Student: What surface does the nanobody cover?

Tutor: A mostly helical patch on a DUF6291 domain-containing protein from an uncultured Flavonifractor species, with hydrophobic side chains flanked by charged and polar ones. All structures and binding outcomes here are computed, not measured.

Student: The target sequence is MSREKRPAYFRFFLEACDLISILDVESAGRVIQAVSAYFSDNIEPRDLSKNERTVFNRLGRDVDKSFSDYEAAVTYGKQGADKRHGGRKS

The starting nanobody is QVQLVESGGGLVQPRGSLRLSCAASGFTSDIYLVSWYRQAPGKEREMVSTIELELDLINYSDSVKGRFTISRDNAKNTVYLHMNSLKPEDTAVYYCNAKSRSEGPWGQGTQVTVSS

The predicted pose of the binder on its target:
Amino acid sequence: MSREKRPAYFRFFLEACDLISILDVESAGRVIQAVSAYFSDNIEPRDLSKNERTVFNRLGRDVDKSFSDYEAAVTYGKQGADKRHGGRKS
Amino acid sequence: QVQLVESGGGLVQPRGSLRLSCAASGFTSDIYLVSWYRQAPGKEREMVSTIELELDLINYSDSVKGRFTISRDNAKNTVYLHMNSLKPEDTAVYYCNAKSRSEGPWGQGTQVTVSS
């Protein structure tokens, strides 16, 4: 995805704080780095343990949500602009 | 509102076993995390074990790893702590805590006494 046409952030919910707390410090670090690389560069991690992969997959859904919300907002903005330009007919 | 009731505590000999129960009632549908804590006389409360309920992620403190097991029964809205190979240092009041998006209630506690 183009760097200029993508979400600038994803949401880190309170439940995610508890998920990270279940992991030890090294595992939490690996997961946060993996989530960052996934959000920033669409990189799929390859070397996560079972628990790390589980937490990564859960946080990855929040990343995926940020992309779908961005696409919805772009679509809504375009529809609103089309209606404003089309307002000359009403 | 969620209410928690612990049960299953008691007096047990060293190397014995107990199963504690944390039964939840009320609006339990959005509980996502349940933890067992314990507090011995004159000591700070400490985490024993945690289960995250959507993903079944489980953690144990180092002092209980290999001896204690956390599990759940969704039909009964109950989380268990299976305690094996008990030691006198496990003597404490055991509390459960639940977390949801809106609240984090505690139970009243159940006493476990391991006497040599």

How do we name residues?

Tutor: Sequentially along each chain, without antibody numbering. Mutated residues are always the binder's, and those they touch are the target's. Each variant is made from, and compared with, the best design so far.

Student: Take Lys99→Arg, Glu103→Gly and Gly104→Asn in CDR3. Only Lys99 has a steady contact, a salt bridge to Asp18. Does predicted binding drop?

Tutor: Yes, and no reliable pose emerges. Arginine keeps the charge, so its shape or altered loop flexibility may be responsible.

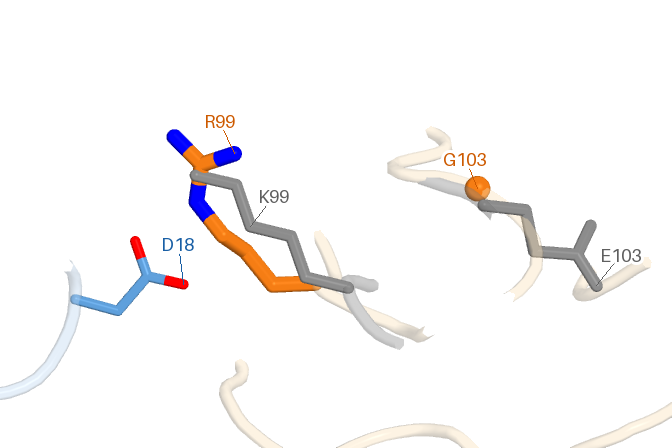
Lys99→Arg and Glu103→Gly near target Asp18, with old side chains gray, new ones orange and target residues blue. Throughout, dashed lines are the polar contacts of just the one model drawn; the text counts only contacts that most of the models share.

Student: In CDR2, Glu54 grazes Arg58, while Leu55 rests against Leu19, Thr54 and Arg58. Do Glu54→Asp and Leu55→His make a weaker or stronger partner?

Tutor: Weaker, by prediction, with no settled pose. Histidine may replace leucine's hydrophobic surface poorly.

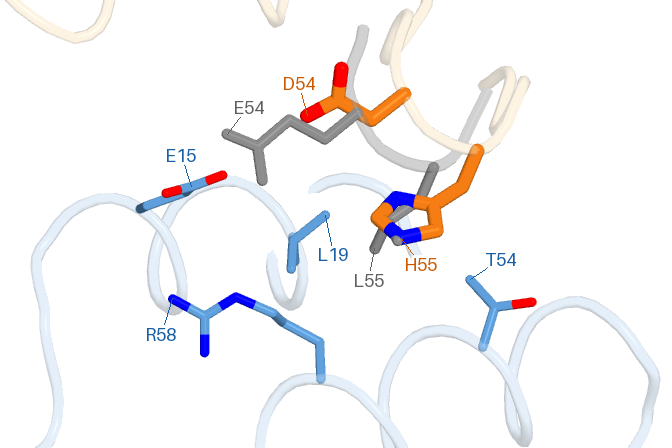
Leu55→His and Glu54→Asp beside target Glu15, Leu19, Thr54 and Arg58.

Student: Are Leu33→Arg, Leu57→Arg and Arg101→His likely to hurt? Leu33, in CDR1, touches Asp18 and Ile22; Leu57 touches Ile22, Asn51 and Thr54; Arg101 pairs with Glu15.

Tutor: Yes, badly in the prediction, and the pose is uncertain. Two long, charged side chains probably suit the hydrophobic Ile22 poorly.

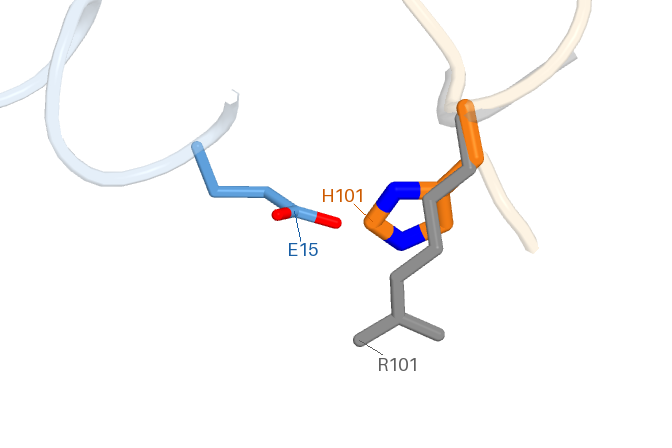
Arg101→His near target Glu15, with the variant laid onto the earlier pose.

Student: Tyr32 lies against Glu15 and Asp18, hydrogen bonding to the latter, and Glu52 touches Leu19 and Ile22. Could Tyr32→His with Glu52→Ala tighten the hold?

Tutor: No, the modelled hold is looser, without a dependable pose. Both side chains shrink, perhaps leaving gaps.

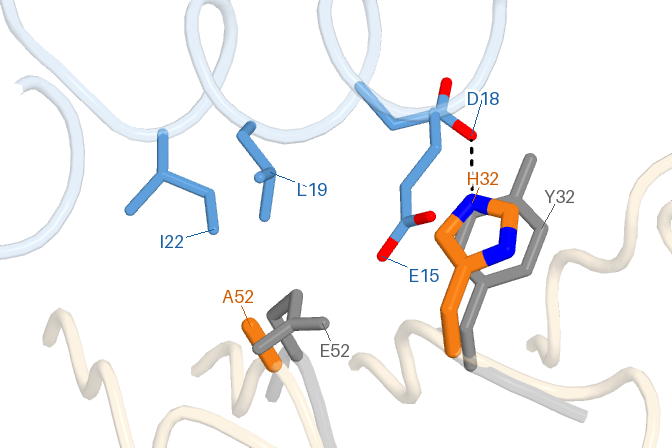
Tyr32→His and Glu52→Ala beside target Glu15, Asp18, Leu19 and Ile22.

Student: Judge Leu33→Met with Arg101→Pro, changing the leucine on Asp18 and Ile22 and the arginine paired with Glu15. Does binding drop?

Tutor: No, it is predicted to hold about steady. Met33 keeps both contacts, while Pro101 only brushes Leu14 and Glu15. That salt bridge seems dispensable here.

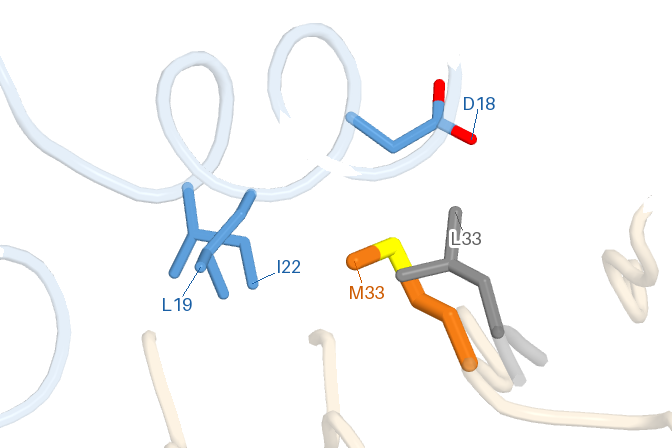
Leu33→Met beside target Asp18, Leu19 and Ile22.

Student: Tyr32→Phe changes the ring on Glu15 and Asp18, and Ile58→Thr a residue without steady contact. Weaker or stronger?

Tutor: Weaker, the prediction suggests, with no clear pose. Phenylalanine lacks the hydroxyl to hydrogen bond with Asp18, a plausible cost, though Thr58 may contribute.

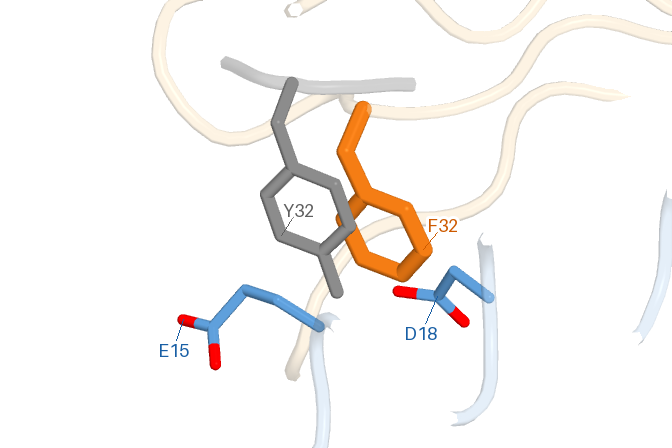
Tyr32→Phe beside target Glu15 and Asp18.

Student: Would Glu52→Ile with Ile58→Val hurt? Glu52 sits on Leu19 and Ile22, and Ile58 has no lasting contact.

Tutor: No, they are expected to help, making this the best design so far. Ile52 keeps both contacts and Val58 skims Ile22. Removing a charge from a hydrophobic surface may outweigh the packing lost between binder Leu55 and target Leu19, and binder Arg101 and target Glu15.

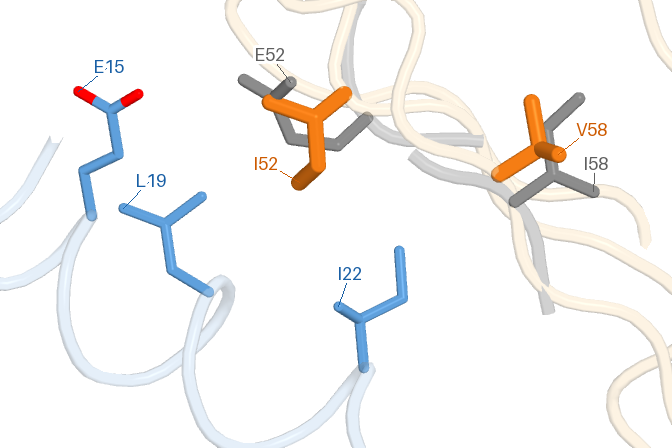
Glu52→Ile and Ile58→Val beside target Glu15, Leu19 and Ile22.

Student: Now Leu33 touches Asp18, Leu57 touches Ile22 and Asn51, and Val58 skims Ile22. Could Leu33→Ile, Leu57→Val and Val58→Asp tighten the hold?

Tutor: No, the computed hold is looser and the pose unresolved. The contacts don't explain why.

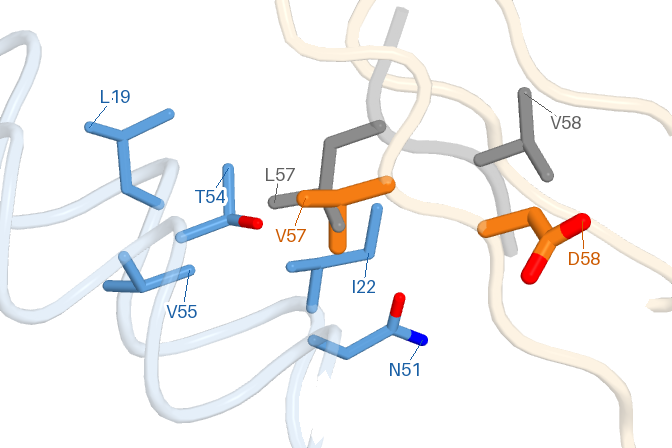
Leu57→Val and Val58→Asp beside target Leu19, Ile22, Asn51, Thr54 and Val55.

Student: Consider Leu33→Phe, Glu54→Val and Arg101→Asn. Leu33 meets Asp18, Glu54 grazes Arg61, and Arg101 now lacks a steady partner. Does predicted binding fall?

Tutor: Yes, steeply, leaving no trustworthy pose. A rigid ring may crowd position 33, though any of the three could matter.

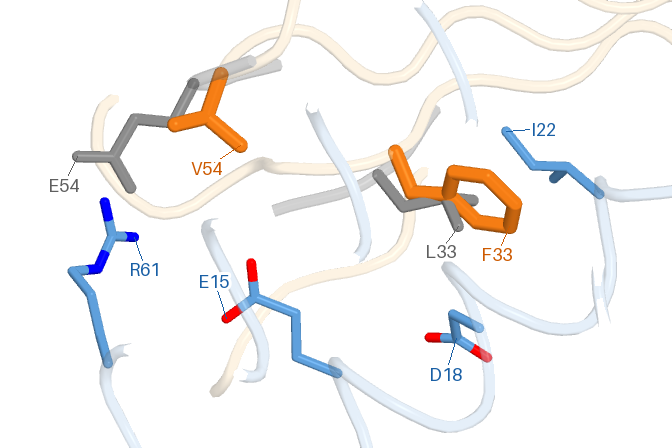
Leu33→Phe and Glu54→Val beside target Glu15, Asp18, Ile22 and Arg61.

Student: Leu57 rests on Ile22 and Asn51, and Lys99 pairs with Asp18. Do Leu57→Phe and Lys99→Tyr make a weaker or stronger partner?

Tutor: Weaker in the model, with the pose in doubt. Tyrosine cannot form the salt bridge, and phenylalanine may be too bulky.

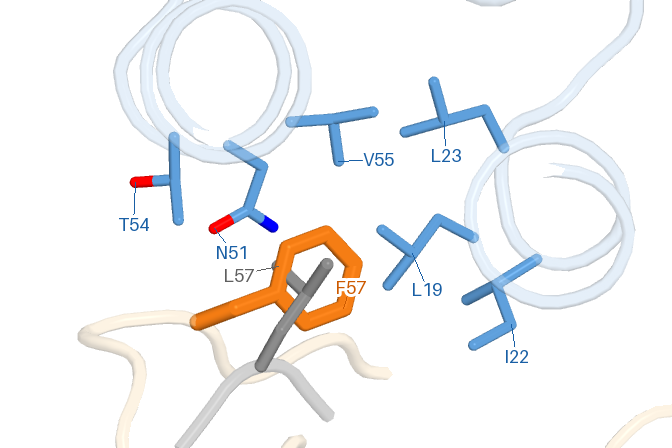
Leu57→Phe beside target Leu19, Ile22, Leu23, Asn51, Thr54 and Val55.

Student: Are Ile52→His, Leu57→Val and Val58→Ile likely to hurt? All three old residues reach Ile22, with Ile52 also on Leu19 and Leu57 on Asn51.

Tutor: No, the predicted interaction stays about the same, so we keep the previous design. His52 retains both contacts, Val57 reaches Leu19, Ile22, Asn51, Thr54 and Val55, and Ile58's backbone hydrogen bonds to Asn51. Binder Leu33 and Thr50 gain Ile22, and Leu55 regains Leu19. More contacts need not mean a better design.

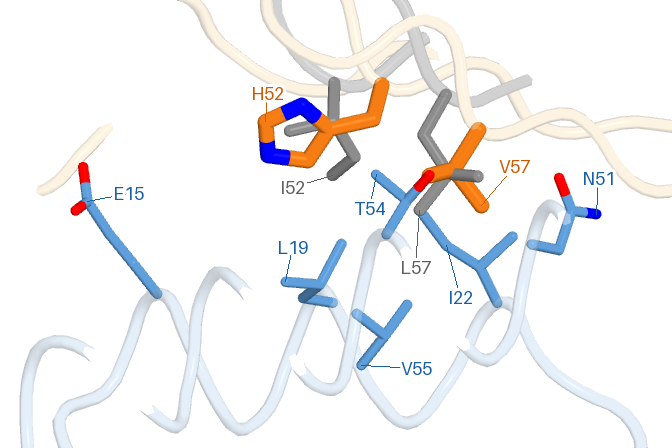
Leu57→Val and Ile52→His beside target Glu15, Leu19, Ile22, Asn51, Thr54 and Val55.

Student: Could Leu33→Ile with Arg101→Leu tighten the hold? Leu33 touches Asp18, and Arg101 nothing consistently.

Tutor: No, the predicted hold is much looser, with no reliable pose. So few contacts don't explain so large a loss.

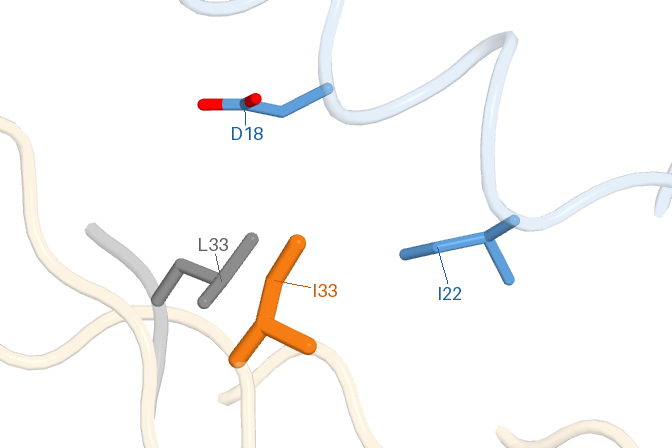
Leu33→Ile beside target Asp18 and Ile22.

Student: Judge Ile52→Met, Ser100→Tyr and Arg101→Ile. Only Ile52 has steady contacts, with Leu19 and Ile22. Does binding drop?

Tutor: Yes, sharply in the model, and no pose is convincing. The new hydrophobic residues might reshape CDR3, but Met52 could also be responsible.

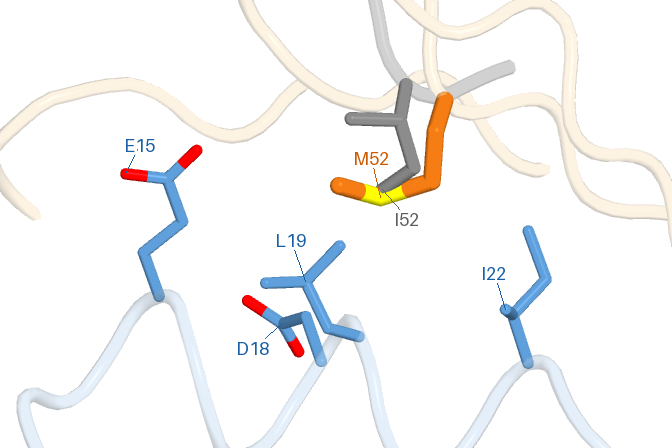
Ile52→Met beside target Glu15, Asp18, Leu19 and Ile22.

Student: Next come Leu33→Ile, Ile52→His and Leu57→Val. Leu33 touches Asp18, Ile52 touches Leu19 and Ile22, and Leu57 touches Ile22 and Asn51. Weaker or stronger?

Tutor: Much stronger, by prediction, and this becomes the best design so far. Ile33 spans Asp18 and Ile22, His52 keeps both contacts, and Val57 nestles among Leu19, Ile22, Asn51, Thr54 and Val55. Binder Thr50 gains Ile22, Leu55 regains Leu19, and Val58's backbone hydrogen bonds to Asn51. The shorter valine may let CDR2 settle closer. Yet each mutation has appeared in a variant that brought no gain, so the combination seems to matter.

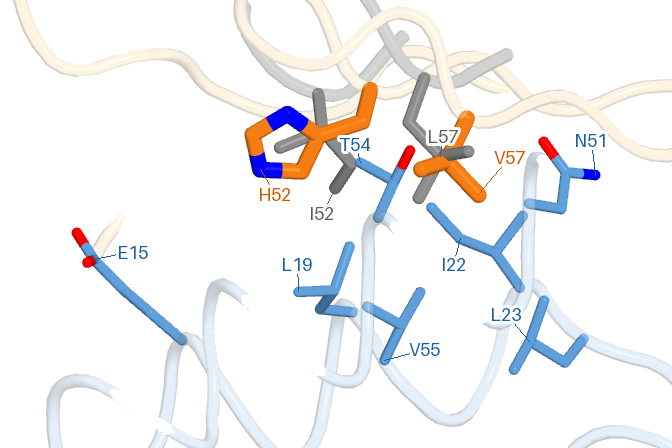
Leu57→Val and Ile52→His beside target Glu15, Leu19, Ile22, Leu23, Asn51, Thr54 and Val55.

Student: Would Ile33→Leu, His52→Asp and Arg101→Leu hurt? Ile33 covers Asp18 and Ile22, His52 covers Leu19 and Ile22, and Arg101 again pairs with Glu15.

Tutor: Yes, heavily in the prediction, with no settled pose. Aspartate puts a charge by hydrophobic residues and leucine cannot pair with Glu15; both could cost.

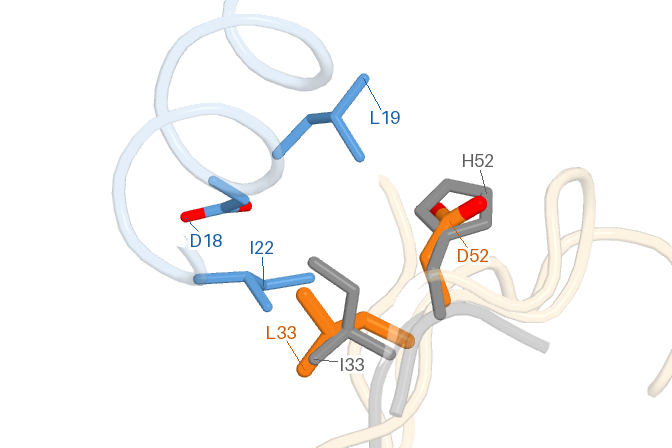
Ile33→Leu and His52→Asp beside target Asp18, Leu19 and Ile22.

Student: Ile33 sits on Asp18 and Ile22, and Val57 between Leu19, Ile22, Asn51, Thr54 and Val55. Could Ile33→Asn with Val57→Ser tighten the hold?

Tutor: No, a far looser hold is expected, and the pose is uncertain. Two polar replacements probably sacrifice hydrophobic packing around Ile22.

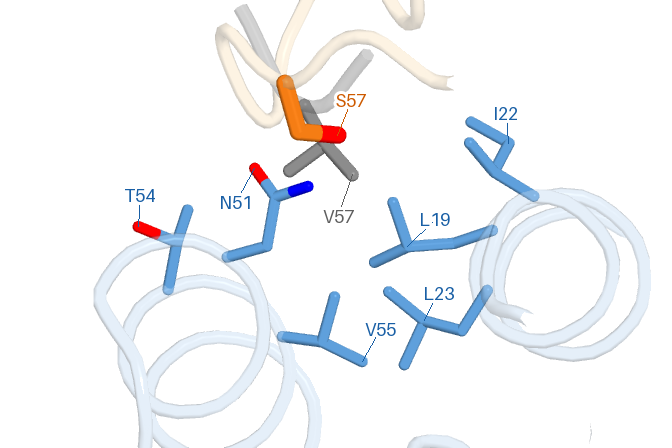
Val57→Ser beside target Leu19, Ile22, Leu23, Asn51, Thr54 and Val55, with the variant laid onto the earlier pose.

Student: Val57→Leu changes that same nestled valine, and Val58→Thr the residue whose backbone bonds to Asn51. Does predicted binding drop?

Tutor: Yes. Thr58 keeps the backbone bond, but Leu57 touches only Ile22, Asn51 and Val55. Binder Asn59 loses Ile22, although binder Asp56 gains a salt bridge to target Lys50. The longer leucine may seat the loop less snugly.

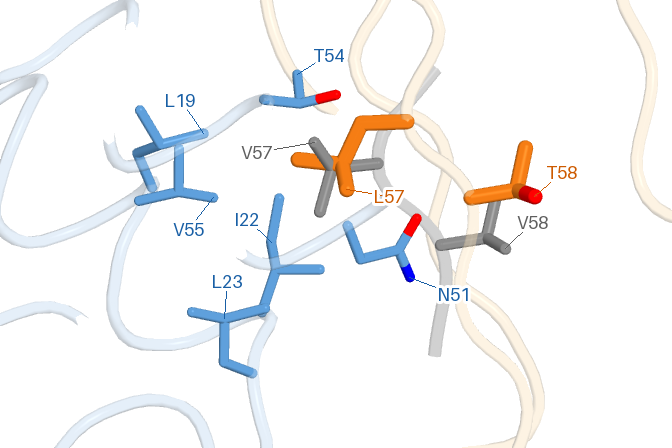
Val57→Leu and Val58→Thr beside target Leu19, Ile22, Leu23, Asn51, Thr54 and Val55.

Student: What about Val58→Asp with Gly104→Glu? Val58 has its backbone bond to Asn51, and Gly104 no steady contact. Weaker or stronger?

Tutor: Stronger, the model indicates, so both are kept. Asp58 retains the backbone bond and adds another hydrogen bond to Asn51. That plausibly helps, though Glu104, still without steady contact, may act indirectly. Asp58 also appeared in a poorer variant carrying Ile52, so its surroundings may matter.

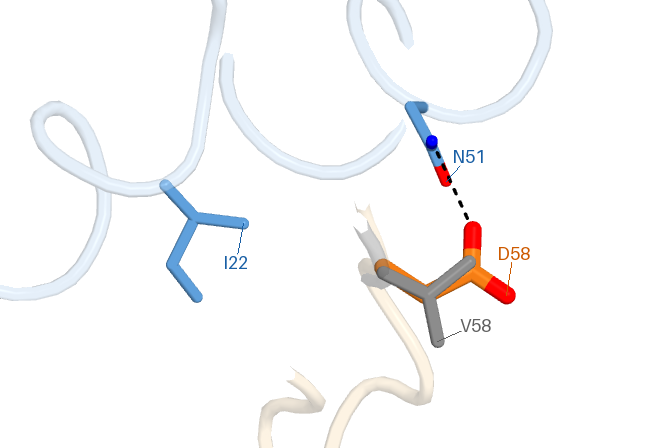
Val58→Asp beside target Ile22 and Asn51.

Student: Which design is best overall?

Tutor: That last one, carrying Leu33→Ile, Glu52→His, Leu57→Val, Ile58→Asp and Gly104→Glu. It is predicted to bind far better than the start, with moderate confidence in its interface. Its sequence is QVQLVESGGGLVQPRGSLRLSCAASGFTSDIYIVSWYRQAPGKEREMVSTIHLELDVDNYSDSVKGRFTISRDNAKNTVYLHMNSLKPEDTAVYYCNAKSRSEEPWGQGTQVTVSS

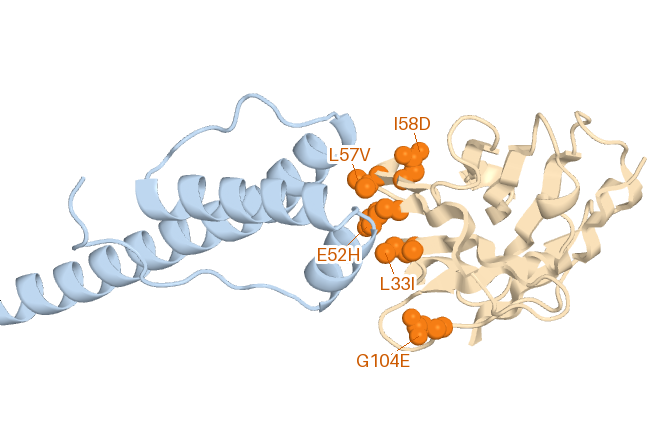
The final complex, with the target pale blue, the binder pale orange and side chains that differ from the start as orange spheres.

Student: So what does this target want?

Tutor: The predictions favor compact, largely hydrophobic packing over target Leu19 and Ile22. Binder Ile33, Thr50 and Val57 meet Ile22, while His52, Leu55 and Val57 meet Leu19. Ile33, His52 and Val57 fare best together.

Around that center, they favor matched polar partners: binder Tyr32 and Lys99 for target Asp18, Arg101 for Glu15, and Asp58 for Asn51. Binder Asn59 and framework Lys65 also reach target Asp24, by a hydrogen bond and a salt bridge respectively.

They disfavor charged, small polar or aromatic residues at binder positions 33 and 57, aspartate at 52, and replacing Tyr32, Leu55 or Lys99. Arg101 is safest kept, though one variant tolerates proline there. Since every variant carries several mutations, these preferences apply most securely in combination.